Designing a minibinder against elongation factor 1-beta

The target is elongation factor 1-beta from Nitrososphaerota, or possibly one domain of it: MARVVVVMEILPSDPSTNLNDLVERIRGKLPEGFELKGFETKPVAFGLSLVKAVFVIPEEEGAPQKLERIVNGFDEVEEVNVVAMTRL

The starting binder has 89 residues: SNYVLFLIVVYEEGGKAIVYLIDHESGEVFKLIVKDGKVLSKEELPPEEWKEEILKALDEENSYLLFETYDESLSLEEIAVKAVEKVYN

Folding the sequences together gives this model.
């Protein structure tokens, strides 16, 4: 069964946000079939980092948009940018 | 500089790291087994076999996924070791 890999850069709204805690809260909100399989933090300015997260989601119409809505639904998230998407 | 983009699946089994390197541009897939910073084996997977094996690897609860560029001068062995270090160290 085909899967879609989505790489997402997630900018926090506050530089003091605990990014590991944010990632775990995002992971806890994912519906069945959506997984966060890896992440790293990436500095973008002095004192400011974002999360580069790798998700695996089902190949279904609307699934990438659903993922974006879930991540954007967190108050701690200022901006979401999908930087890569590929089918397995 | 020239870079290669790999999708990488990593999980542990029997005290060893199982690493799948998927060259995004070519679609070539390599399986490496890594232990203690050393590559124990390397094989290229046939196109017909790798999708099923990769999907099973993704079903491992403890599997980790990287989607990253590497300097094209790095060997597959070097990339696999770096991926294991990033995931487990």
């Amino acid at each position: 069964m085909a899967r879609v890999v989505v790489v997402m850069e997630i900018l926090p709204s506050d530089p003091s946000t605990n990014l590991n805690d944010l990632v775990e809260r995002i992971r806890g909100k994912l519906p069945e079939g959506f997984e966060l399989k890896g992440f790293e933090t990436k500095p973008v300015a002095f004192g400011l980092s974002l999360v580069k997260a790798v998700f695996v989601i089902p190949e279904e119409e609307g699934a990438p948009q659903k993922l974006e809505r879930i991540v954007n639904g967190f108050d701690e998230v200022e901006e979401v940018n999908v930087v890569a998407m590929t089918r397995l | 500089s020239n870079y290669v983009l790999f999708l990488i699946v990593v999980y542990e089994e029997g005290g060893k790291a199982i690493v799948y390197l998927i060259d995004h541009e070519s679609g070539e897939v390599f399986k490496l087994i890594v232990k203690d910073g050393k590559v124990l084996s390397k094989e290229e997977l046939p196109p017909e076999e790798w999708k099923e094996e990769i999907l099973k690897a993704l079903d491992e609860e403890n599997s980790y996924l990287l989607f990253e560029t590497y300097d094209e001068s790095l060997s597959l062995e070097e990339i696999a070791v770096k991926a294991v270090e990033k995931v487990y160290n």

The site lies almost entirely on the target's strands. It offers hydrophobic side chains, including Val5, Val7, Val54 and Leu88, charges such as Arg3, Lys37 and Glu40, and backbone available for hydrogen bonding from Lys37 to Phe39. The binder meets it mainly with its first helix and fifth strand.

All structures and outcomes here are model predictions, untested by experiment. Each candidate is made from, and compared with, the best design so far, called the template. Edits always refer to the binder.

The first candidate combines L7K, S63W and Y64F, and the binder ends up with much worse predicted binding. In the template, Leu7 on the first strand rests against target Val5 and Leu88, loop residue Ser63 hydrogen-bonds to target Lys37, and Tyr64 on the fifth strand bonds to the backbone of target Phe39. The candidate cannot be placed reliably. A charge among hydrophobic groups, added bulk and lost hydroxyls are all plausible causes.

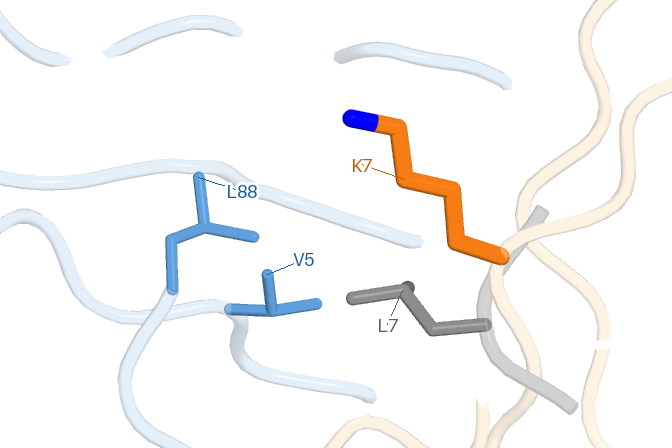
L7K beside target Val5 and Leu88, with the old side chain gray, the new one orange and target residues blue. The close-ups each come from a single predicted structure, whose polar contacts are dashed; the text counts only contacts that most of the models share.

Looking at H24A, L65R and E68A, the predicted verdict is strongly unfavorable. The binder's loop residue His24 touches target Thr86, and its Glu68 sits near the like-charged target Glu40. Its Leu65, on the fifth strand, lies against target Val5, Lys37 and Val54 and shares a backbone hydrogen bond with Lys37. No dependable pose emerges, though arginine seems ill suited to a spot between valines and a lysine.

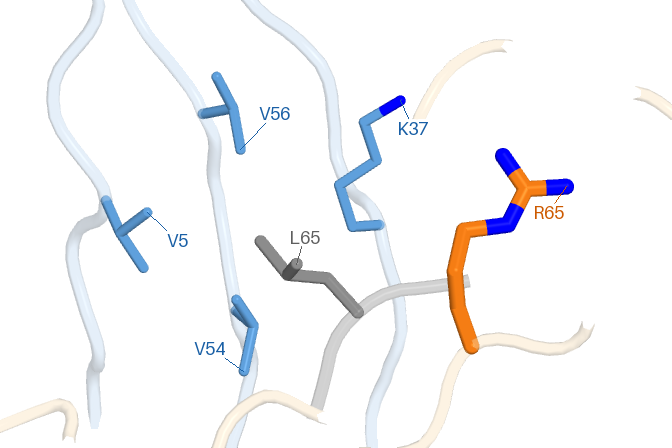
L65R with target Val5, Lys37, Val54 and Val56.

For L55D with E60D, the computed effect on binding is about null. In the binder's first helix, Leu55 leans on target Arg3, whereas aspartate forms a salt bridge and a backbone hydrogen bond with it. Loop position 60 keeps its backbone bond to target Lys37. The new charge pair may be offset by shifts elsewhere, as binder Phe6 takes over from Leu7 against target Val5.

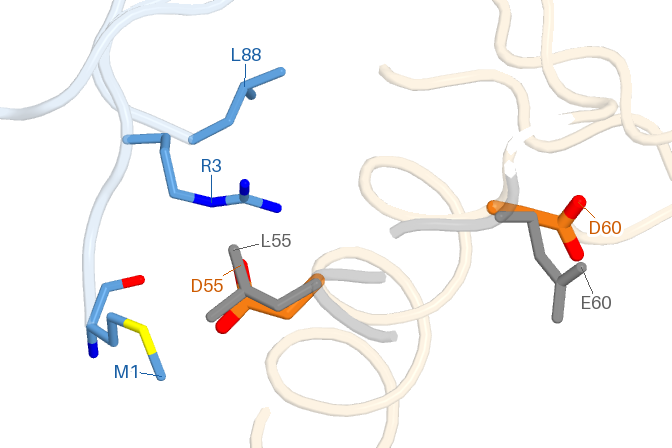
L55D and E60D with target Met1, Arg3 and Leu88.

Against the template, the Y64F variant loses on predicted affinity. Binder Tyr64 covers target Gly38 and bonds to the Phe39 backbone, but phenylalanine, lacking only the hydroxyl, makes no lasting contact. The backbone bonds from binder Glu60 and Leu65 to target Lys37 also disappear. The hydroxyl probably helps hold this stretch in place when an aromatic ring occupies the position.

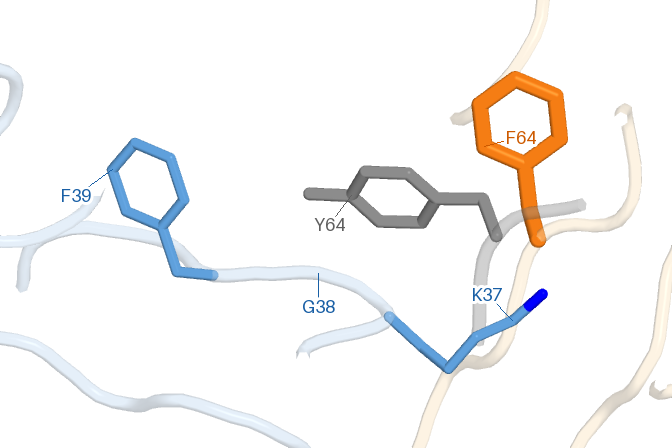
Y64F with target Lys37, Gly38 and Phe39.

With L7F, predicted affinity decreases relative to the template. Leucine fits against target Val5 and Leu88, while the phenylalanine variant has no trustworthy pose. Both are hydrophobic, so size or shape is the likelier problem.

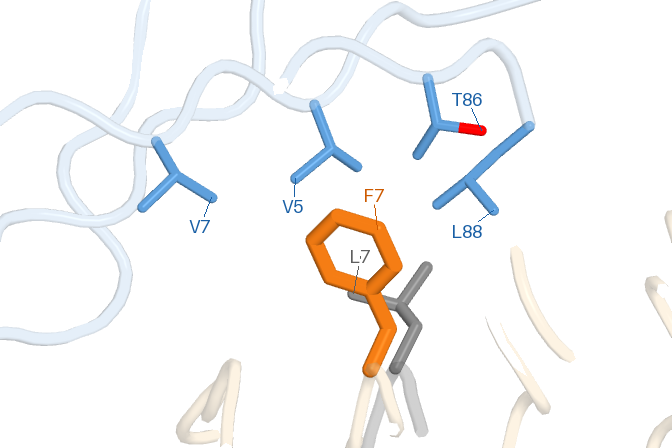
L7F with target Val5, Val7, Thr86 and Leu88.

Introduced together, L55E and Y64K produce essentially no net change in predicted binding. Binder Glu55 makes a backbone hydrogen bond to target Arg3, and binder Leu58 now reaches that arginine too. Lys64 gives up the tyrosine's contacts and only grazes target Lys37. Gains near Arg3 may balance this loss, so the tyrosine is not indispensable in every setting.

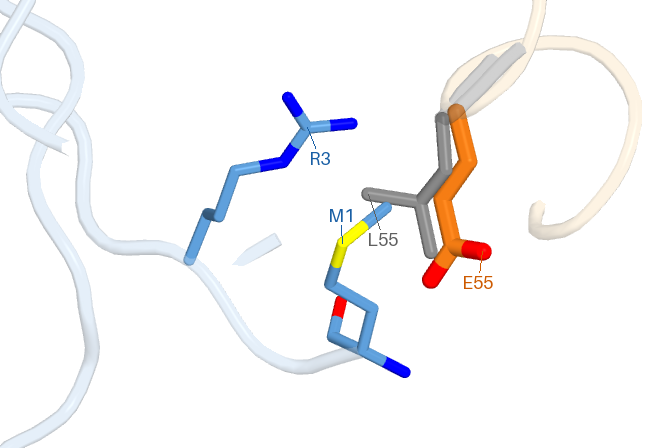
L55E with target Met1 and Arg3.

As for E60K with L65Q, the binder is predicted to bind worse. Both original residues make backbone bonds to target Lys37, and the candidate has no reliable pose. Lysine may be repelled by Lys37, and glutamine brings a polar amide to the target valines.

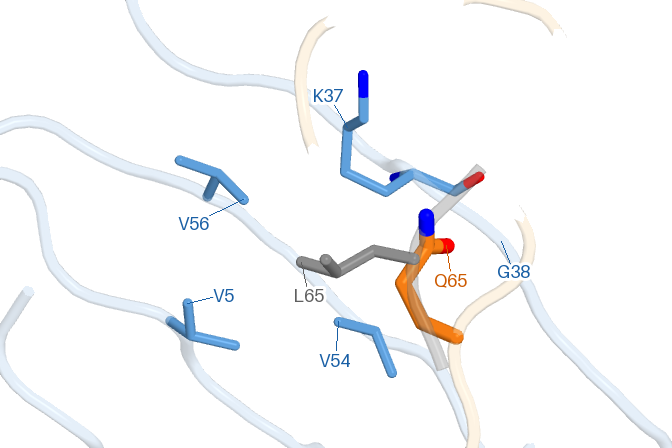
L65Q with target Val5, Lys37, Gly38, Val54 and Val56.

Looking at L65A, the predicted verdict is strongly favorable. Alanine gives up the leucine's contact with target Val5 but keeps the backbone bond to Lys37 and still touches Lys37 and Val54. In the binder's first helix, Trp50 and Leu55 now reach target Leu88, and Leu55 gains a backbone bond to Arg3. Some packing on target Thr86 is lost. The likely lesson is that leucine is too bulky here, and a methyl group lets the partners settle together differently. This candidate becomes the template.

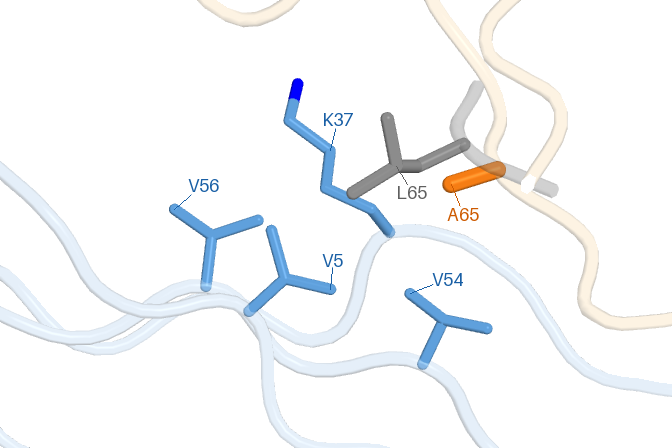
L65A with target Val5, Lys37, Val54 and Val56.

For K51R, S63V and Y64N, the computed effect on binding is unfavorable. In the binder's first helix, Arg51 keeps the lysine's bond to the backbone of target Arg87 but loses its packing on Leu88. Binder Val63 touches target Lys37 without the serine's hydrogen bond, and Asn64 merely brushes the stretch that tyrosine holds. Any of these losses could contribute.

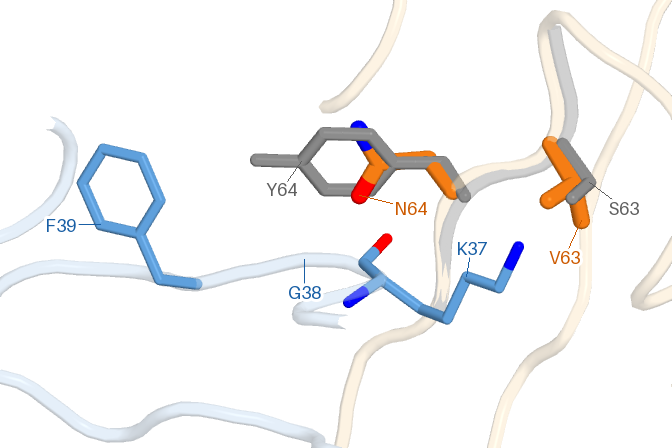
Y64N and S63V with target Lys37, Gly38 and Phe39.

Against the template, the variant with I54V and L55N wins on predicted affinity. Binder position 54 only skims target Leu88, before and after. Asn55 keeps the leucine's backbone bond to target Arg3 and its contact with Leu88, and adds hydrogen bonds to Arg3 and the Met1 backbone. An amide can both donate and accept, which makes it the likelier contributor, though the edits are not tested apart. Both pass into the new template.

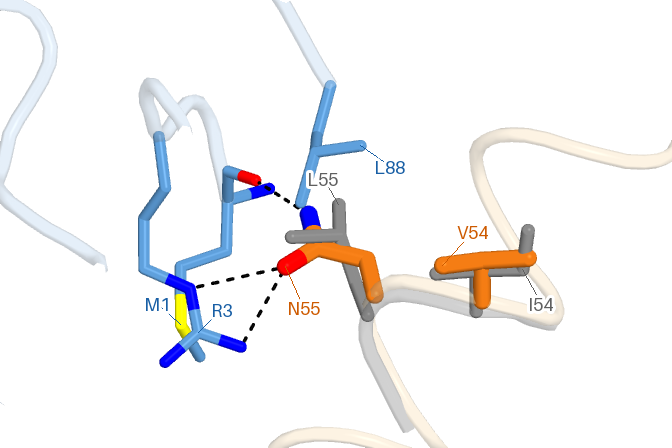
L55N and I54V with target Met1, Arg3 and Leu88.

With D59K, L66Q and F67Y, predicted affinity falls far below the template's. The binder's helical Asp59 forms a salt bridge with target Arg3, whereas lysine sets a like charge against it. On the fifth strand, position 66 stays marginal, and Tyr67 keeps the phenylalanine's contacts with target Val7, Lys52 and Ala84 while adding Val83. The charge reversal is the most obvious suspect.

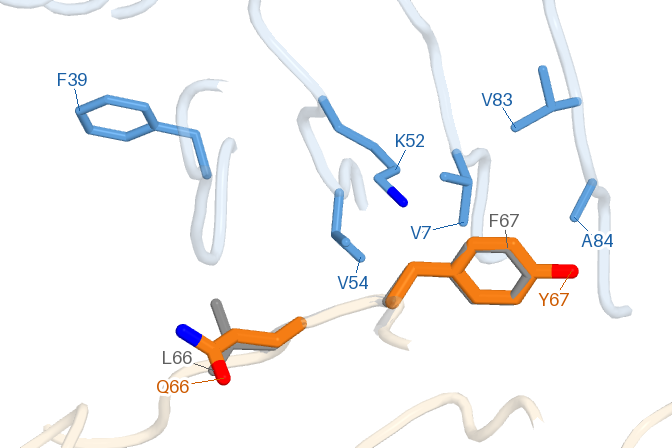
F67Y and L66Q with target Val7, Phe39, Lys52, Val54, Val83 and Ala84.

Introduced into the template, S63E and A65L produce a large predicted loss in binding. Binder Glu63 turns a hydrogen bond with target Lys37 into a salt bridge. Leu65 regains target Val5 but loses the backbone bond to Lys37, and binder Lys51 lets go of target Arg87. This fits the idea that bulk at 65 interferes with close approach.

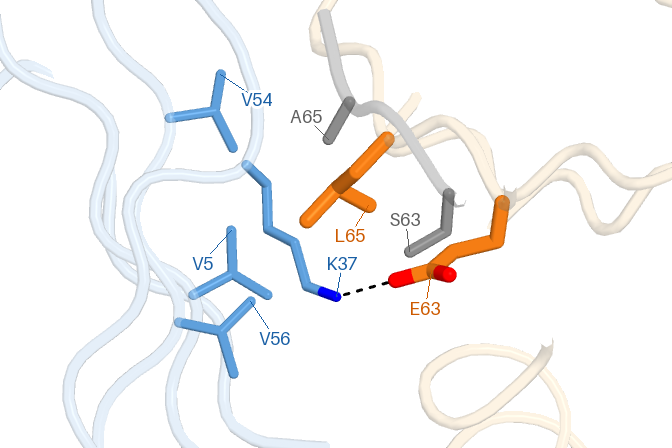
A65L and S63E with target Val5, Lys37, Val54 and Val56.

As for L58K, Y64H and K86S, the binder ends up with much weaker predicted binding. In the template, helical Leu58 nestles against target Lys37 and Val56, and Lys86 on the second helix pairs with target Glu40. The candidate adds a charge at the former, removes one at the latter and replaces Tyr64. Without a credible pose, the causes cannot be separated.

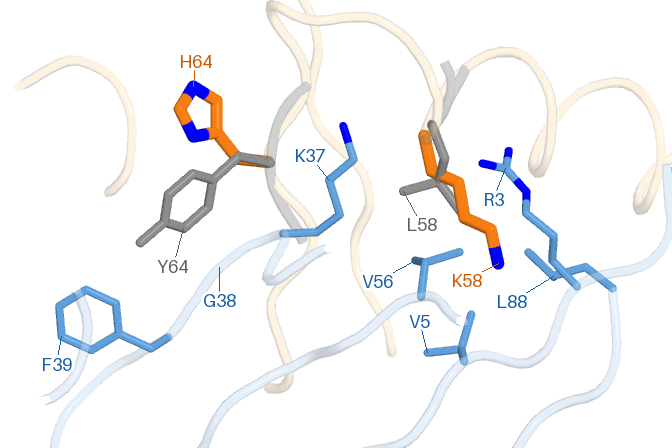
L58K and Y64H, laid onto the earlier design's pose, with target Arg3, Val5, Lys37, Gly38, Phe39, Val56 and Leu88.

Looking at A65L with F67L, the predicted verdict is strongly unfavorable. Binder Leu65 again lacks the backbone bond to target Lys37. Leu67 still touches target Val7 but loses the ring's packing on Lys52 and Ala84, and binder Tyr64 comes away from Gly38 and Phe39. The strand seems to suffer from too much bulk at one position and too little at the other.

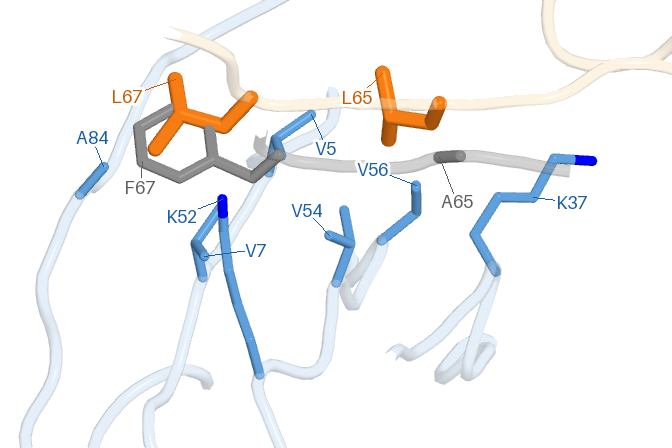
F67L and A65L with target Val5, Val7, Lys37, Lys52, Val54, Val56 and Ala84.

For L58K with S63E, the computed effect on binding is highly unfavorable. Both original residues engage target Lys37, and the model cannot settle on a pose without them. A lysine at 58 would plausibly be uncomfortable between target Val56 and Lys37, but neither edit is tested alone.

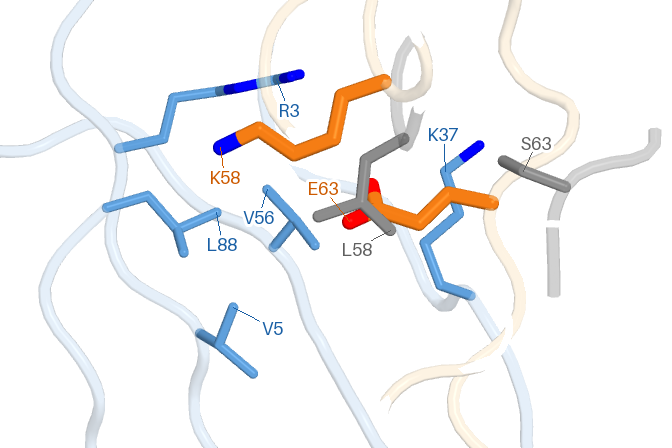
L58K and S63E, laid onto the earlier design's pose, with target Arg3, Val5, Lys37, Val56 and Leu88.

Against the template, the variant with L7W, A65I and K86Y loses heavily on predicted affinity. Binder Trp7 leaves target Val5, and Tyr86 trades the salt bridge with target Glu40 for a bond to the Phe39 backbone. Ile65 keeps the alanine's contacts, yet the first helix loses contacts with target Lys37, Arg87 and Leu88. The larger side chains may be displacing that helix.

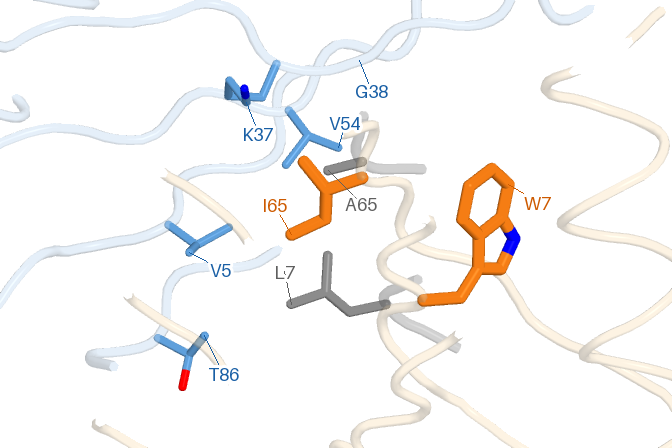
A65I and L7W with target Val5, Lys37, Gly38, Val54 and Thr86.

With E25Q, S63A and E68S, predicted affinity increases relative to the template. Binder loop position 25 has no stable target contact either way, and Ala63 gives up the serine's bond to target Lys37. On the fifth strand, Ser68 replaces a like-charge encounter with target Glu40 by a hydrogen bond. That is the most plausible source of the gain, though it is not isolated. All three edits are kept.

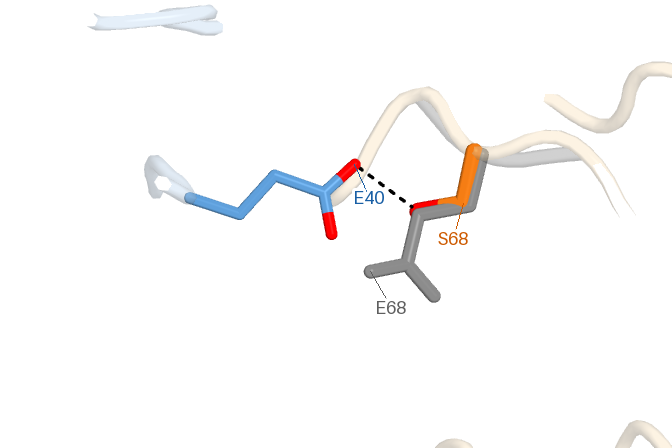
E68S with target Glu40.

This candidate is the best overall. It carries E25Q, I54V, L55N, S63A, L65A and E68S, has a confidently modelled interface, and is predicted to bind far better than the start: SNYVLFLIVVYEEGGKAIVYLIDHQSGEVFKLIVKDGKVLSKEELPPEEWKEEVNKALDEENAYALFSTYDESLSLEEIAVKAVEKVYN

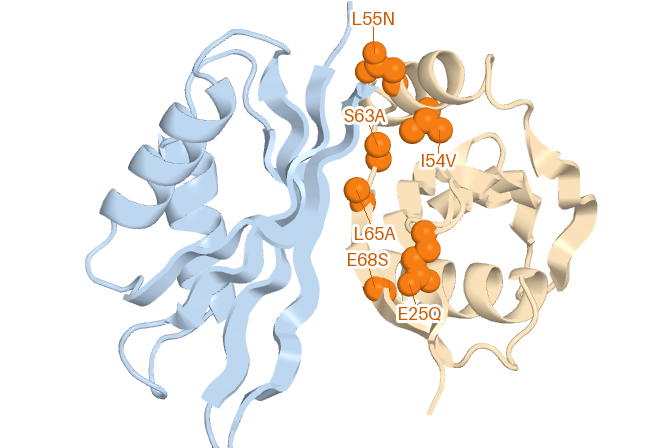
The final complex, with the target pale blue, the binder pale orange and side chains that differ from the start as orange spheres.

On the binder's fifth strand, the predictions favor a small residue at 65, with its backbone bonded to target Lys37; alanine here is the only gain traced to a single edit. Beside it they favor Tyr64 reaching the Phe39 backbone and Phe67 covering target Val7, Lys52 and Ala84. Target Glu40 is best met by a neutral hydrogen-bonding residue at 68 and a lysine at 86.

On the first helix, the favored design has an amide at 55 for target Met1 and Arg3, an acid at 59 for Arg3, and leucine at 58 against Val56. Binder Trp50 and Lys51 cover target Leu88, and on the first strand Leu7 meets target Val5. The predictions argue against aromatic bulk at 7, large side chains at 65 and phenylalanine at 64. Less certainly, since those edits come in groups, they discourage positive charge at 7, 58 and 59.